Reading a Binder Through Its Substitutions: A Peptidase M15C Domain Protein from Nitrospira

The target is a Peptidase M15C domain-containing protein from Nitrospira, and the sequence shown may be one domain of it. The M15 family is best known for metal-dependent enzymes that cut bacterial cell-wall peptides. The structures and binding outcomes described here are all computed, estimated from modelled interfaces, and none has been measured.

Target sequence: MADRDLNHLHPQVEAAARAAIAECEAAGMPVLVTCTYRSDQEQNELYAQGRTKPGRIVTNARAGESFHQYRLALDLYPLVNGKPDFSGTHPNWHKIAAIFIKHGFEWGYNWKRFREMPHFQMTGGHPLSYYQRGGQL

The site has two parts. One is a helical stretch with His94, Lys95, Ala98, Ile101 and Lys102. The other is a run of loop from Gly104 to Arg115, rich in aromatic residues (Phe105, Trp107, Tyr109, Trp111) and carrying positive charge at Lys112 and Arg115. The binder is an 80-residue minibinder that meets this surface with its second and third helices.

Starting binder sequence: NEERLRMSPENREILSKRVLALFEEHKGKATFDEASDGAEDLFEAKGLLASYTKRQFQLALIDLYEKFEEQFAAEARAAQ

Structure prediction before any mutation:
């Protein structure tokens, strides 16, 4: 089961995420957090989907290649009538994203090679390799 | 922080004109996907996308999209 615990985010990311979630809720746009920390094993299992396992491809990142592993990313969905919006079409998506961006997040929407609609990350402007070498936010 | 996220007035006007044109092309009802794809393509083609962080571009785009969405919705209501 995916880790959904905000306490498992980097402390700066956790504080920003909790503030952004609260602002979304106050605006009538509740969200469901579906992923925070992701282990090597979980990342490789996701990578296998659509390659050696059935399903659509959901990531191009192997173990060590996801900001989720460094506690710098979370996935979320708008809740619409108590249900997550899996369609990706509800107008709350861009409204929630604007709130998260103002709290310091980068939204995974419109990544040219691979669009990750639910994905939000806070990298401090450092590339992934910085964190792979033990860099800190 | 809001000033760190601001796009230059000149480039914001370029983006604004593109988003407006996308709404006009779609008879006042552009989806966010249509506006986003068209705006990103224009900025890449003009060599402007690299001038901004993804956050700067995304926030400007969302602001402009919501502005024109409301403007066209208001115009449609006034025409009734």
């Amino acid at each position: 089961m995916a880790d959904r615990d905000l306490n498992h985010l980097h402390p700066q990311v956790e504080a920003a995420a909790r503030a952004a979630i609260a602002e979304c809720e106050a605006a009538g746009m509740p969200v469901l957090v579906t992923c925070t920390y992701r282990s090597d094993q979980e990342q490789n299992e996701l990578y296998a989907q659509g390659r050696t396992k059935p399903g659509r491809i959901v990531t191009n990142a192997r173990a060590g290649e996801s900001f989720h592993q460094y506690r710098l990313a979370l996935d979320l969905y708008p809740l619409v009538n108590g249900k997550p919006d899996f369609s990706g079409t509800h107008p709350n998506w861009h409204k929630i994203a604007a709130i998260f961006i103002k709290h310091g997040f980068e939204w995974g929407y419109n990544w040219k090679r691979f669009r990750e609609m639910p994905h939000f990350q806070m990298t401090g402007g450092h590339p992934l390799s910085y964190y792979q070498r033990g860099g800190q936010l | 922080n809001e000033e760190r996220l601001r796009m230059s007035p000149e480039n914001r006007e370029i983006l604004s004109k593109r988003v407006l044109a996308l709404f006009e092309e779609h008879k006042g009802k552009a989806t966010f996907d249509e506006a986003s794809d068209g705006a990103e393509d224009l900025f890449e083609a003009k060599g402007l996308l690299a001038s901004y962080t993804k956050r700067q571009f995304q926030l400007a785009l969302i602001d402009l999209y919501e502005k024109f969405e409301e403007q066209f919705a208001a115009e449609a209501r006034a025409a009734q």

Each variant below is compared with the baseline, meaning the best design so far.

The first variant combines Phe32 to Met, Asp41 to Trp and Gln58 to Met. In the baseline, Phe32 on helix 2 lies against the target's His94, Trp107 and Tyr109. Asp41 only grazes Lys112, while Gln58 on helix 3 touches Ile101 and Trp107 and hydrogen-bonds to Trp107's backbone. On the target, the three together are a probable impairment, and a large one. The model finds no dependable placement for the variant, so there are no new contacts to read. Losing an aromatic ring and a polar group may both contribute, but the substitutions can't be separated. The baseline stays.

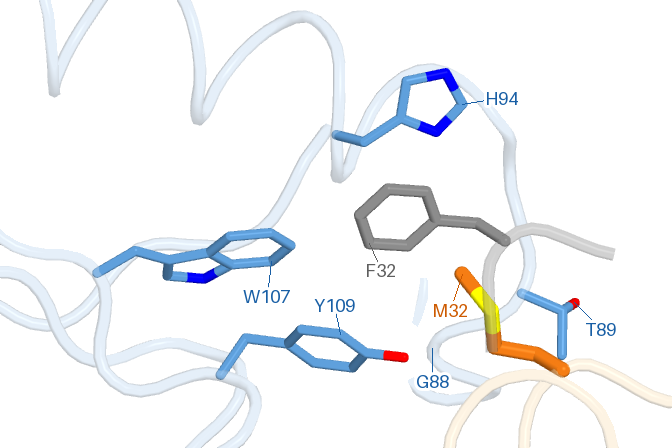
Close-up of Phe32 to Met, laid onto the earlier design's pose, with target residues His94, Trp107 and Tyr109; the old side chain is gray, the new one orange and the target blue. Throughout, dashed lines are the polar contacts of just the one model drawn; the discussion ignores those that don't recur across predictions.

Next comes a single substitution, Glu66 to Arg. Glu66 sits on helix 3 and rests against His94. The thing to know about Glu66 to Arg is that it is predicted to weaken the interaction with the target severely. Again the binder has no reliable modelled position. A likely reason is charge: arginine puts a positive group near the target's Lys95. The baseline is kept.

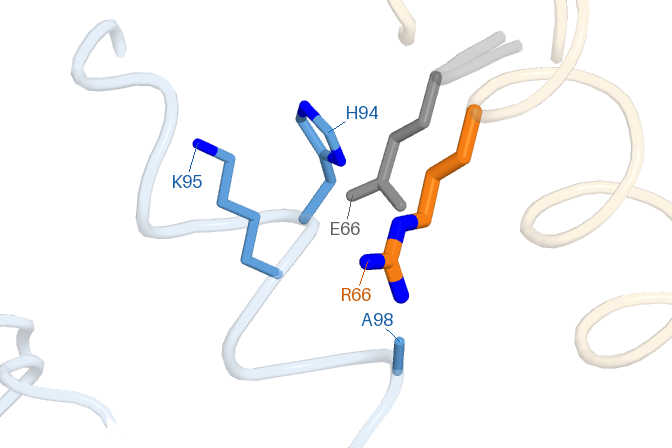
Close-up of Glu66 to Arg, with target residues His94, Lys95 and Ala98.

The same position is now changed by Glu66 to Ser, again replacing a side chain that rests on His94. Should Glu66 to Ser be adopted, the target is expected to be held about equally tightly. Ser66 hydrogen-bonds to His94, and several binder residues newly reach Trp111, while Ser36 loses its hydrogen bond to Asn110. A small, neutral side chain seems tolerable here, but without a gain the baseline remains.

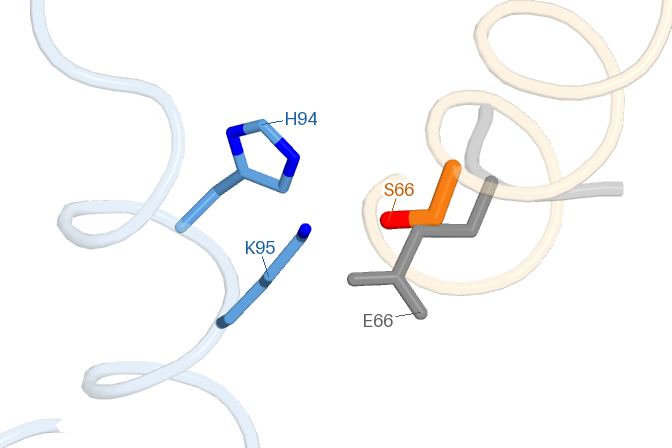
Close-up of Glu66 to Ser, with target residues His94 and Lys95.

Another variant pairs Glu66 to Asp with Ala60 to Gly. Ala60, also on helix 3, has no steady contact with the target; Glu66 still lies on His94. When the pair is introduced into the baseline, binding to the target is predicted to improve. Asp66 hydrogen-bonds to His94 and forms a salt bridge with Lys95, a natural match of opposite charges. That may explain the gain, though the glycine's share is unknown. This design becomes the new baseline.

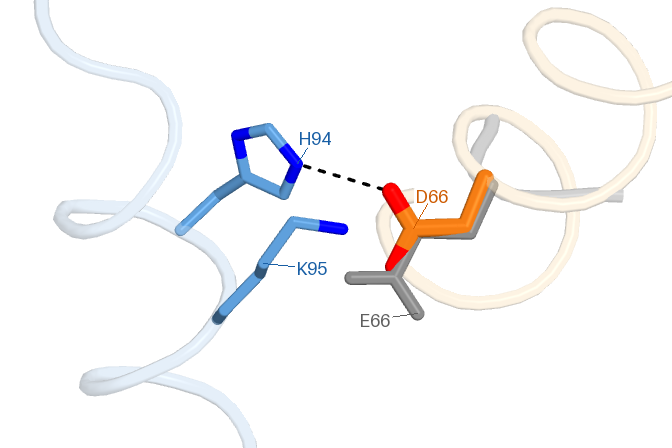
Close-up of Glu66 to Asp, with target residues His94 and Lys95.

Leu5 to Ile and Ser36 to Val come together. Leu5, in a loop, just brushes Lys102, and Ser36 on helix 2 lies against Tyr109. On the target, the pair is a probable wash. Ile5 has no steady contact. Val36 shifts to Trp111, where Phe32 also arrives, but Asp37 loses its salt bridge with Arg115. The added nonpolar contact may roughly offset the lost charge pair. The baseline is unchanged.

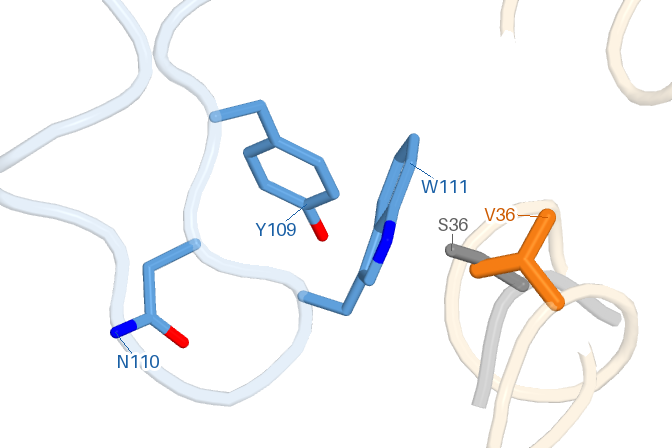
Close-up of Ser36 to Val, with target residues Tyr109, Asn110 and Trp111.

Two acidic residues on helix 2 are replaced in Asp37 to Gly with Glu44 to Trp. Asp37 makes a salt bridge with Arg115; Glu44 has only a marginal contact with Lys112. The thing to know about this pair is that it is predicted to weaken the interaction with the target by a wide margin. The modelled complex is too uncertain to show what replaces those contacts. Removing two negative charges opposite a positive patch is a plausible cause. The pair is dropped.

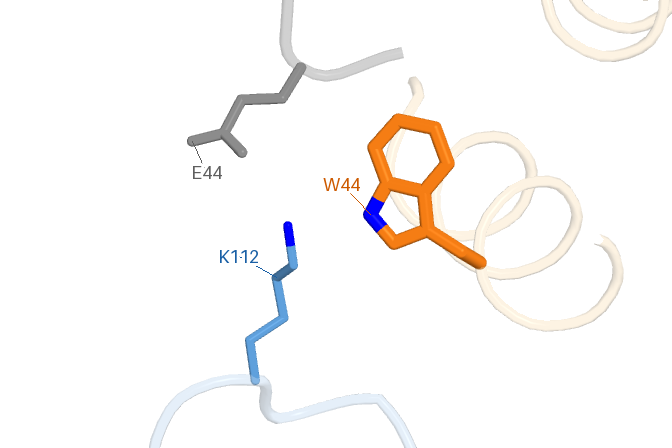
Close-up of Glu44 to Trp, laid onto the earlier design's pose, with target residue Lys112.

Arg55 to Ser stands alone. Arg55, on helix 3, is one of the busiest residues in the baseline: it lies across Ile101, Gly104, Phe105 and Glu106 and hydrogen-bonds to the backbones of Ile101 and Phe105. Should Arg55 to Ser be adopted, the target is expected to be held much more tightly. Ser55 itself makes only light contact with Ile101, Phe105 and Glu106. Its neighbor Lys54, however, gains hydrogen bonds to Trp107's backbone and to Asn110. Perhaps the smaller side chain gives Lys54 room, though Gln58 and Ile62 each lose a contact with Trp107. This is the new baseline.

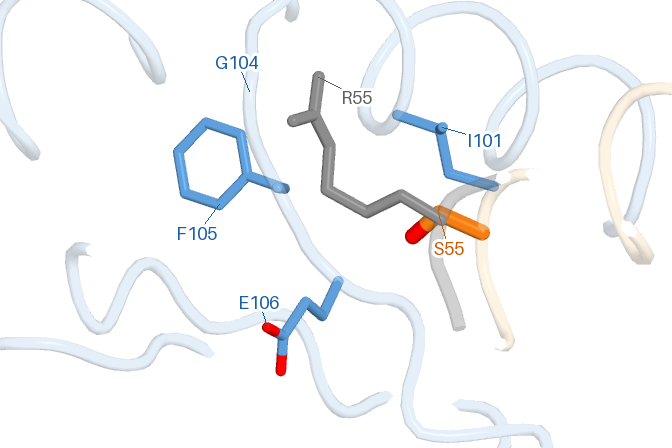
Close-up of Arg55 to Ser, with target residues Ile101, Gly104, Phe105 and Glu106.

Lys54 itself changes in the next variant, Lys54 to Pro with Ala50 to Glu. Lys54 holds the two hydrogen bonds just described and rests on Trp111; Ala50, in a loop, has no steady contact. When the pair is introduced into the baseline, binding to the target is predicted to stay essentially unchanged. Pro54 keeps contact with Asn110 and Trp111 but loses both hydrogen bonds, and Glu50 touches nothing steadily. The contacts don't explain why that loss costs so little. The baseline holds.

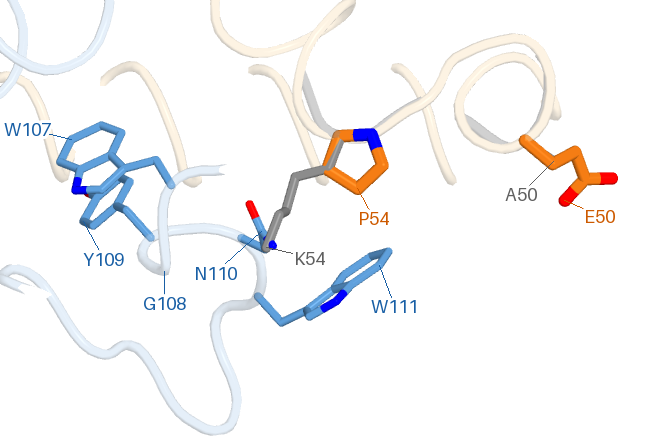
Close-up of Lys54 to Pro and Ala50 to Glu, with target residues Trp107, Tyr109, Asn110 and Trp111.

Ile62 to Phe and Tyr65 to Met alter the face of helix 3 that meets the target's helix. Ile62 touches His94 and Ala98, and Tyr65 lies on His94. On the target, the pair is a probable impairment, again large. Phe62 actually touches more, adding Ala97 and Trp107, and Met65 stays on His94. Elsewhere, Lys54 loses its bond to Asn110, Gln58 its bond to Tyr109's backbone, and Asp66 its salt bridge with Lys95. The larger Phe62 may push the helix out of register with its polar partners. Neither substitution is retained.

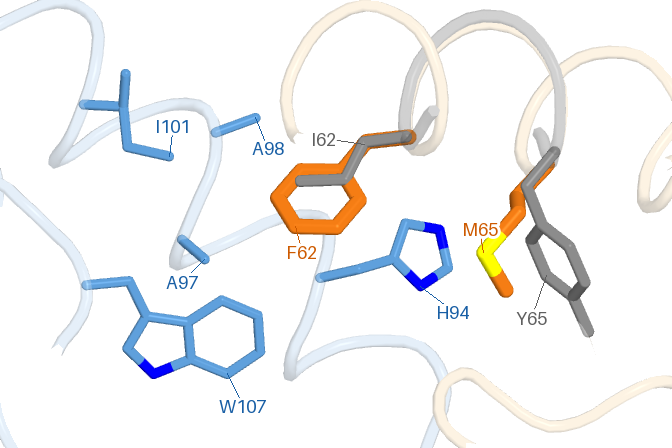
Close-up of Ile62 to Phe and Tyr65 to Met, with target residues His94, Ala97, Ala98, Ile101 and Trp107.

Lys54 to Pro returns, now with Asp66 to Ile and Glu69 to Gln. Lys54 and Asp66 have the polar contacts already described, and Glu69 on helix 3 has a faint contact with Lys95. The thing to know about this trio is that it is predicted to weaken the interaction with the target sharply. Pro54 keeps only Trp111, Ile66 lies on His94 and Lys95, and Gln69 skims His94. Isoleucine cannot pair with Lys95's charge, a likely part of the cost. The baseline stands.

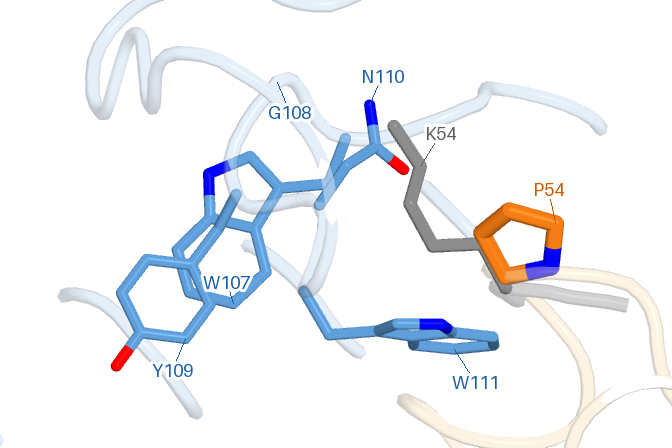
Close-up of Lys54 to Pro, with target residues Trp107, Tyr109, Asn110 and Trp111.

Leu5 to Phe and Asp66 to Glu follow. Leu5 lightly touches Ile101 and Lys102; Asp66 bonds to His94 and pairs with Lys95. Should both be adopted, the target is expected to be held more weakly. Phe5 has no steady contact. Glu66 keeps His94 but not the salt bridge with Lys95, even though Asp33 gains one with Arg115. The acid's length may matter at position 66, but Phe5 could also share the blame. The baseline is not replaced.

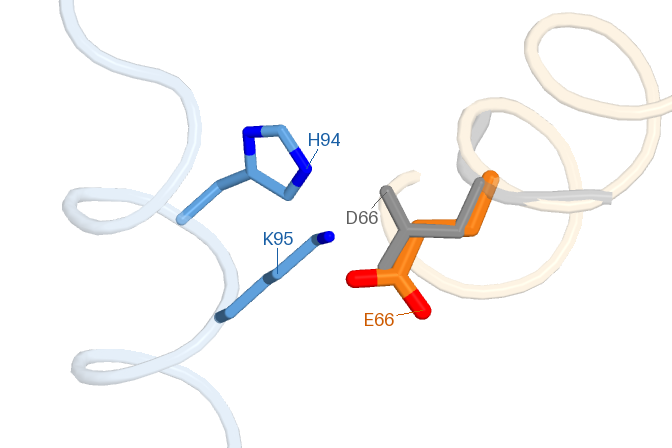
Close-up of Asp66 to Glu, with target residues His94 and Lys95.

Three substitutions away from the interface come next: Leu20 to Lys on helix 1, Ala30 to Leu in a loop and Glu75 to Ala on helix 3. None of the old residues has a steady contact with the target. When the three are introduced into the baseline, binding to the target is predicted to improve. The new residues don't touch the target steadily either, so the contacts offer no explanation. All three are carried forward in the new baseline.

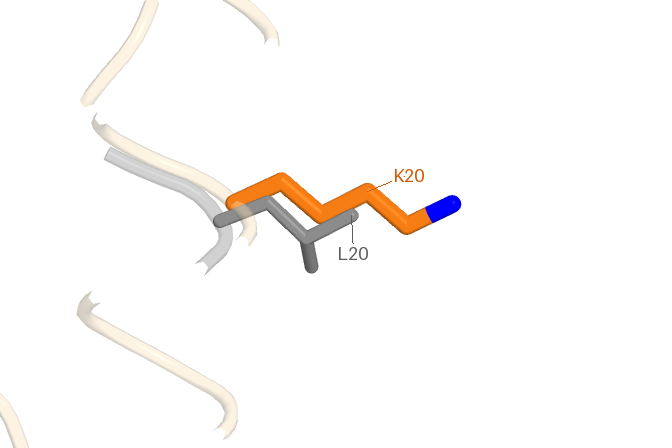
Close-up of Leu20 to Lys, with no target residue close enough to be drawn.

Leu49 to Tyr is a single substitution in the loop before helix 3, at a residue with no steady target contact. On the target, it is a probable wash. Tyr49 finds no steady contact either, which fits the flat result. The baseline continues.

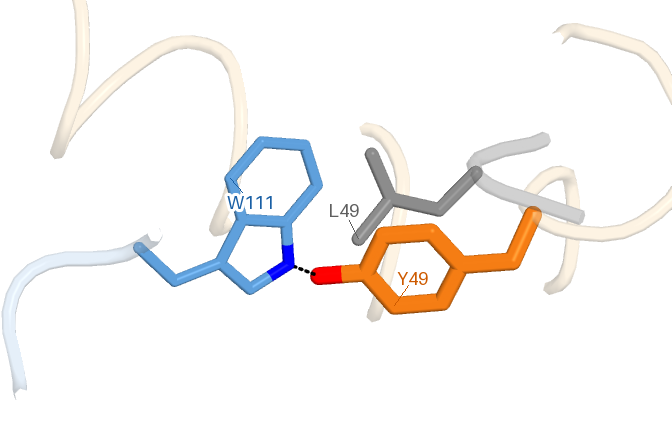
Close-up of Leu49 to Tyr, with target residue Trp111.

The next variant joins Asp37 to Tyr, Lys54 to Met and Ser55 to Tyr. Asp37 touches Lys112 and pairs with Arg115, Lys54 bonds to Trp107's backbone and Asn110, and Ser55 makes only light contact. The thing to know about this combination is that it is predicted to weaken the interaction with the target profoundly. No trustworthy arrangement emerges from the model. Two charged side chains are gone and a bulky one fills position 55; any of these may be responsible. The variant is set aside.

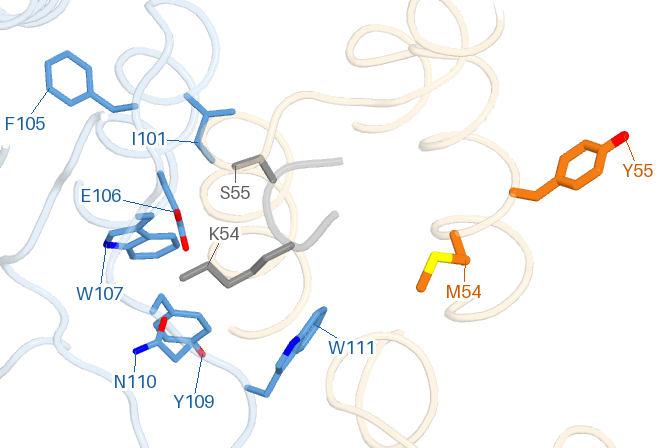
Close-up of Ser55 to Tyr and Lys54 to Met, laid onto the earlier design's pose, with target residues Phe105, Glu106, Trp107, Asn110 and Trp111.

Phe32 to Met appears again, with Asp37 to Glu and Asp66 to Ser. Phe32 covers His94, Trp107 and Tyr109, while the two aspartates pair with Arg115 and Lys95. Should the three be adopted, the target is expected to be held far more weakly. Met32 keeps only His94, Glu37 moves to Trp111, and Ser66 barely reaches His94. Both salt bridges disappear, a reasonable but shared explanation. The baseline survives.

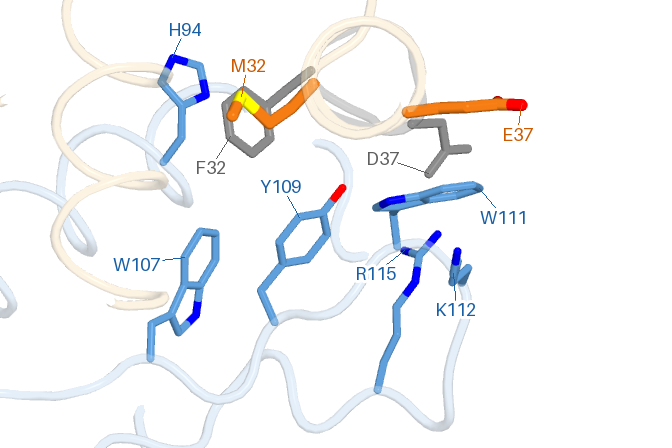
Close-up of Phe32 to Met and Asp37 to Glu, with target residues His94, Trp107, Tyr109, Trp111, Lys112 and Arg115.

Lys54 to Pro and Asp66 to Ile are now tested without the change at 69. The old residues again supply hydrogen bonds to Trp107's backbone, Asn110 and His94, plus the salt bridge with Lys95. When the pair is introduced into the baseline, binding to the target is predicted to be greatly weakened. Pro54 has no steady contact, Ile66 lies on His94 and Lys95, and Asp41 loses a salt bridge with Lys112. Lost polar pairing is the likely theme. The baseline is kept.

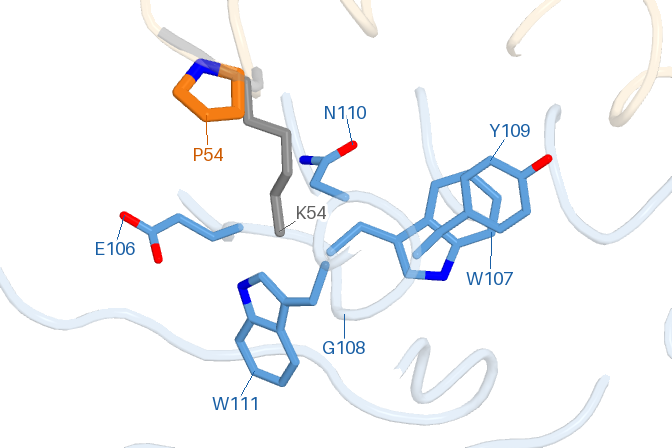
Close-up of Lys54 to Pro, with target residues Glu106, Trp107, Tyr109, Asn110 and Trp111.

Gln58 to Phe is paired with Tyr65 to Gln, both on helix 3. Gln58 rests on Trp107 and hydrogen-bonds to Tyr109's backbone; Tyr65 lies on His94. On the target, the pair is a probable impairment, and a large one. The prediction cannot settle on a binding position. Phenylalanine cannot replace glutamine's side-chain hydrogen bond, though the loss of Tyr65 may matter as well. The pair is rejected.

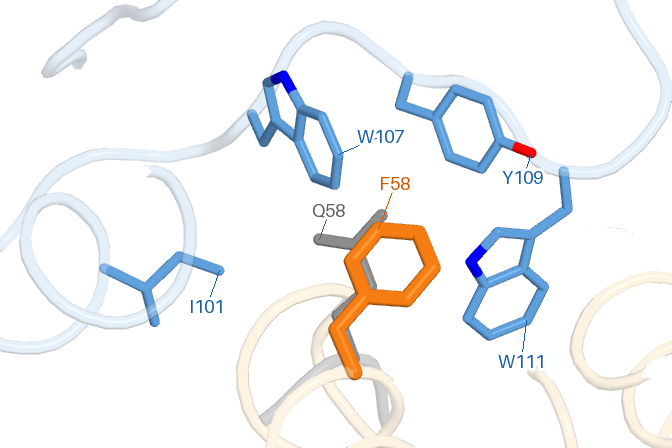
Close-up of Gln58 to Phe, with target residues Ile101, Trp107, Tyr109 and Trp111.

Asp33 to Glu and Tyr52 to Lys form the next variant. Asp33 on helix 2 hydrogen-bonds to Tyr109, and Tyr52, in a loop, has no steady contact. The thing to know about this pair is that it is predicted to strengthen the interaction with the target. Yet Glu33 only lightly touches Tyr109 and Arg115, and Lys52 remains clear of the target. The contacts don't account for the gain. Both substitutions enter the new baseline.

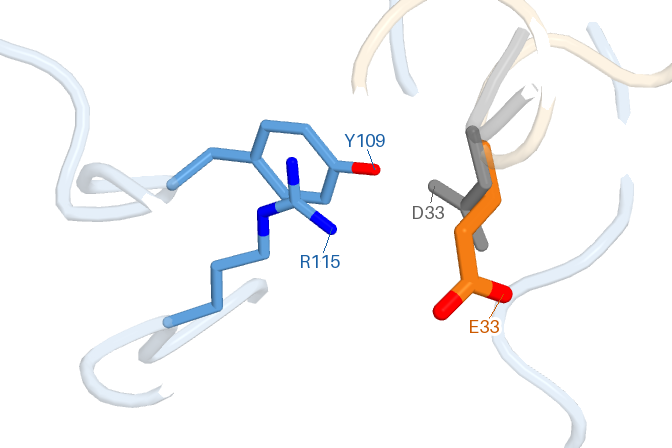
Close-up of Asp33 to Glu, with target residues Tyr109 and Arg115.

Glu40 to Met and Phe57 to His change two residues that share Trp111. Glu40, on helix 2, also hydrogen-bonds to Lys112's backbone and forms a salt bridge with Arg115; Phe57 is on helix 3. Should both be adopted, the target is expected to be held much more weakly. The variant has no settled modelled pose. Methionine cannot keep Glu40's charge pairing, a likely contributor, but the histidine may matter too. The baseline is retained.

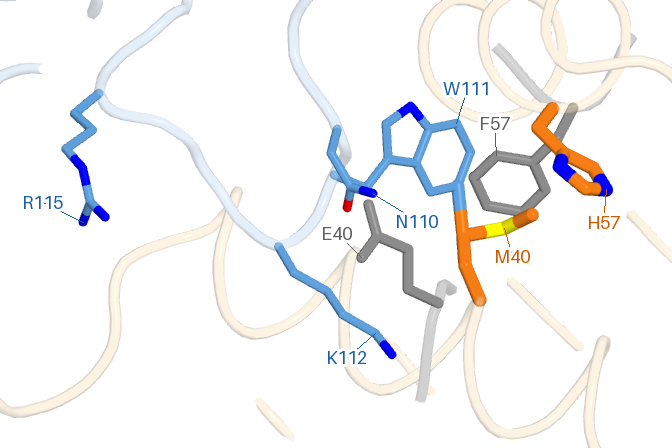
Close-up of Glu40 to Met and Phe57 to His, with target residues Asn110, Trp111, Lys112 and Arg115.

The best design overall is therefore the one that gained Asp33 to Glu and Tyr52 to Lys, on top of Ala60 to Gly, Glu66 to Asp, Arg55 to Ser, Leu20 to Lys, Ala30 to Leu and Glu75 to Ala. It is predicted to bind far better than the start.

Final binder sequence: NEERLRMSPENREILSKRVKALFEEHKGKLTFEEASDGAEDLFEAKGLLASKTKSQFQLGLIDLYDKFEEQFAAAARAAQ

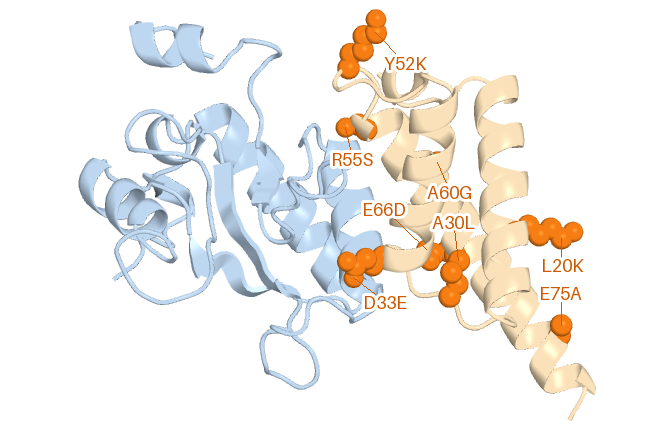
The whole final complex, with the target pale blue, the binder pale orange and the side chains that differ from the start shown as orange spheres.

What does this target want from a binder? Around His94 and Lys95, the predictions favor a short acid at position 66. Arginine there is the clearest thing to avoid, since it fails alone; serine is tolerated in place of glutamate, while isoleucine appears only in combinations that do badly. At position 55, beside the loop from Gly104 to Glu106, they favor small serine over arginine, and a return to bulk as tyrosine fares badly in company.

Against the aromatic loop, they favor keeping Phe32 and Gln58, one for its ring and the other for its side-chain hydrogen bond. Ile62, Tyr65 and Phe57 also look worth keeping. All of these were changed only alongside other residues, so their individual weights are uncertain. Lys54 makes rich contacts, but proline there costs little in one pairing and accompanies large losses in others.

Facing Lys112 and Arg115, the predictions favor acids at positions 37 and 40. Every substitution at either comes in a variant that does much worse, though never alone, and one variant holds steady without the Asp37 salt bridge. Finally, some predicted gains come with substitutions that hardly touch the target, a reminder that contacts are only part of the account.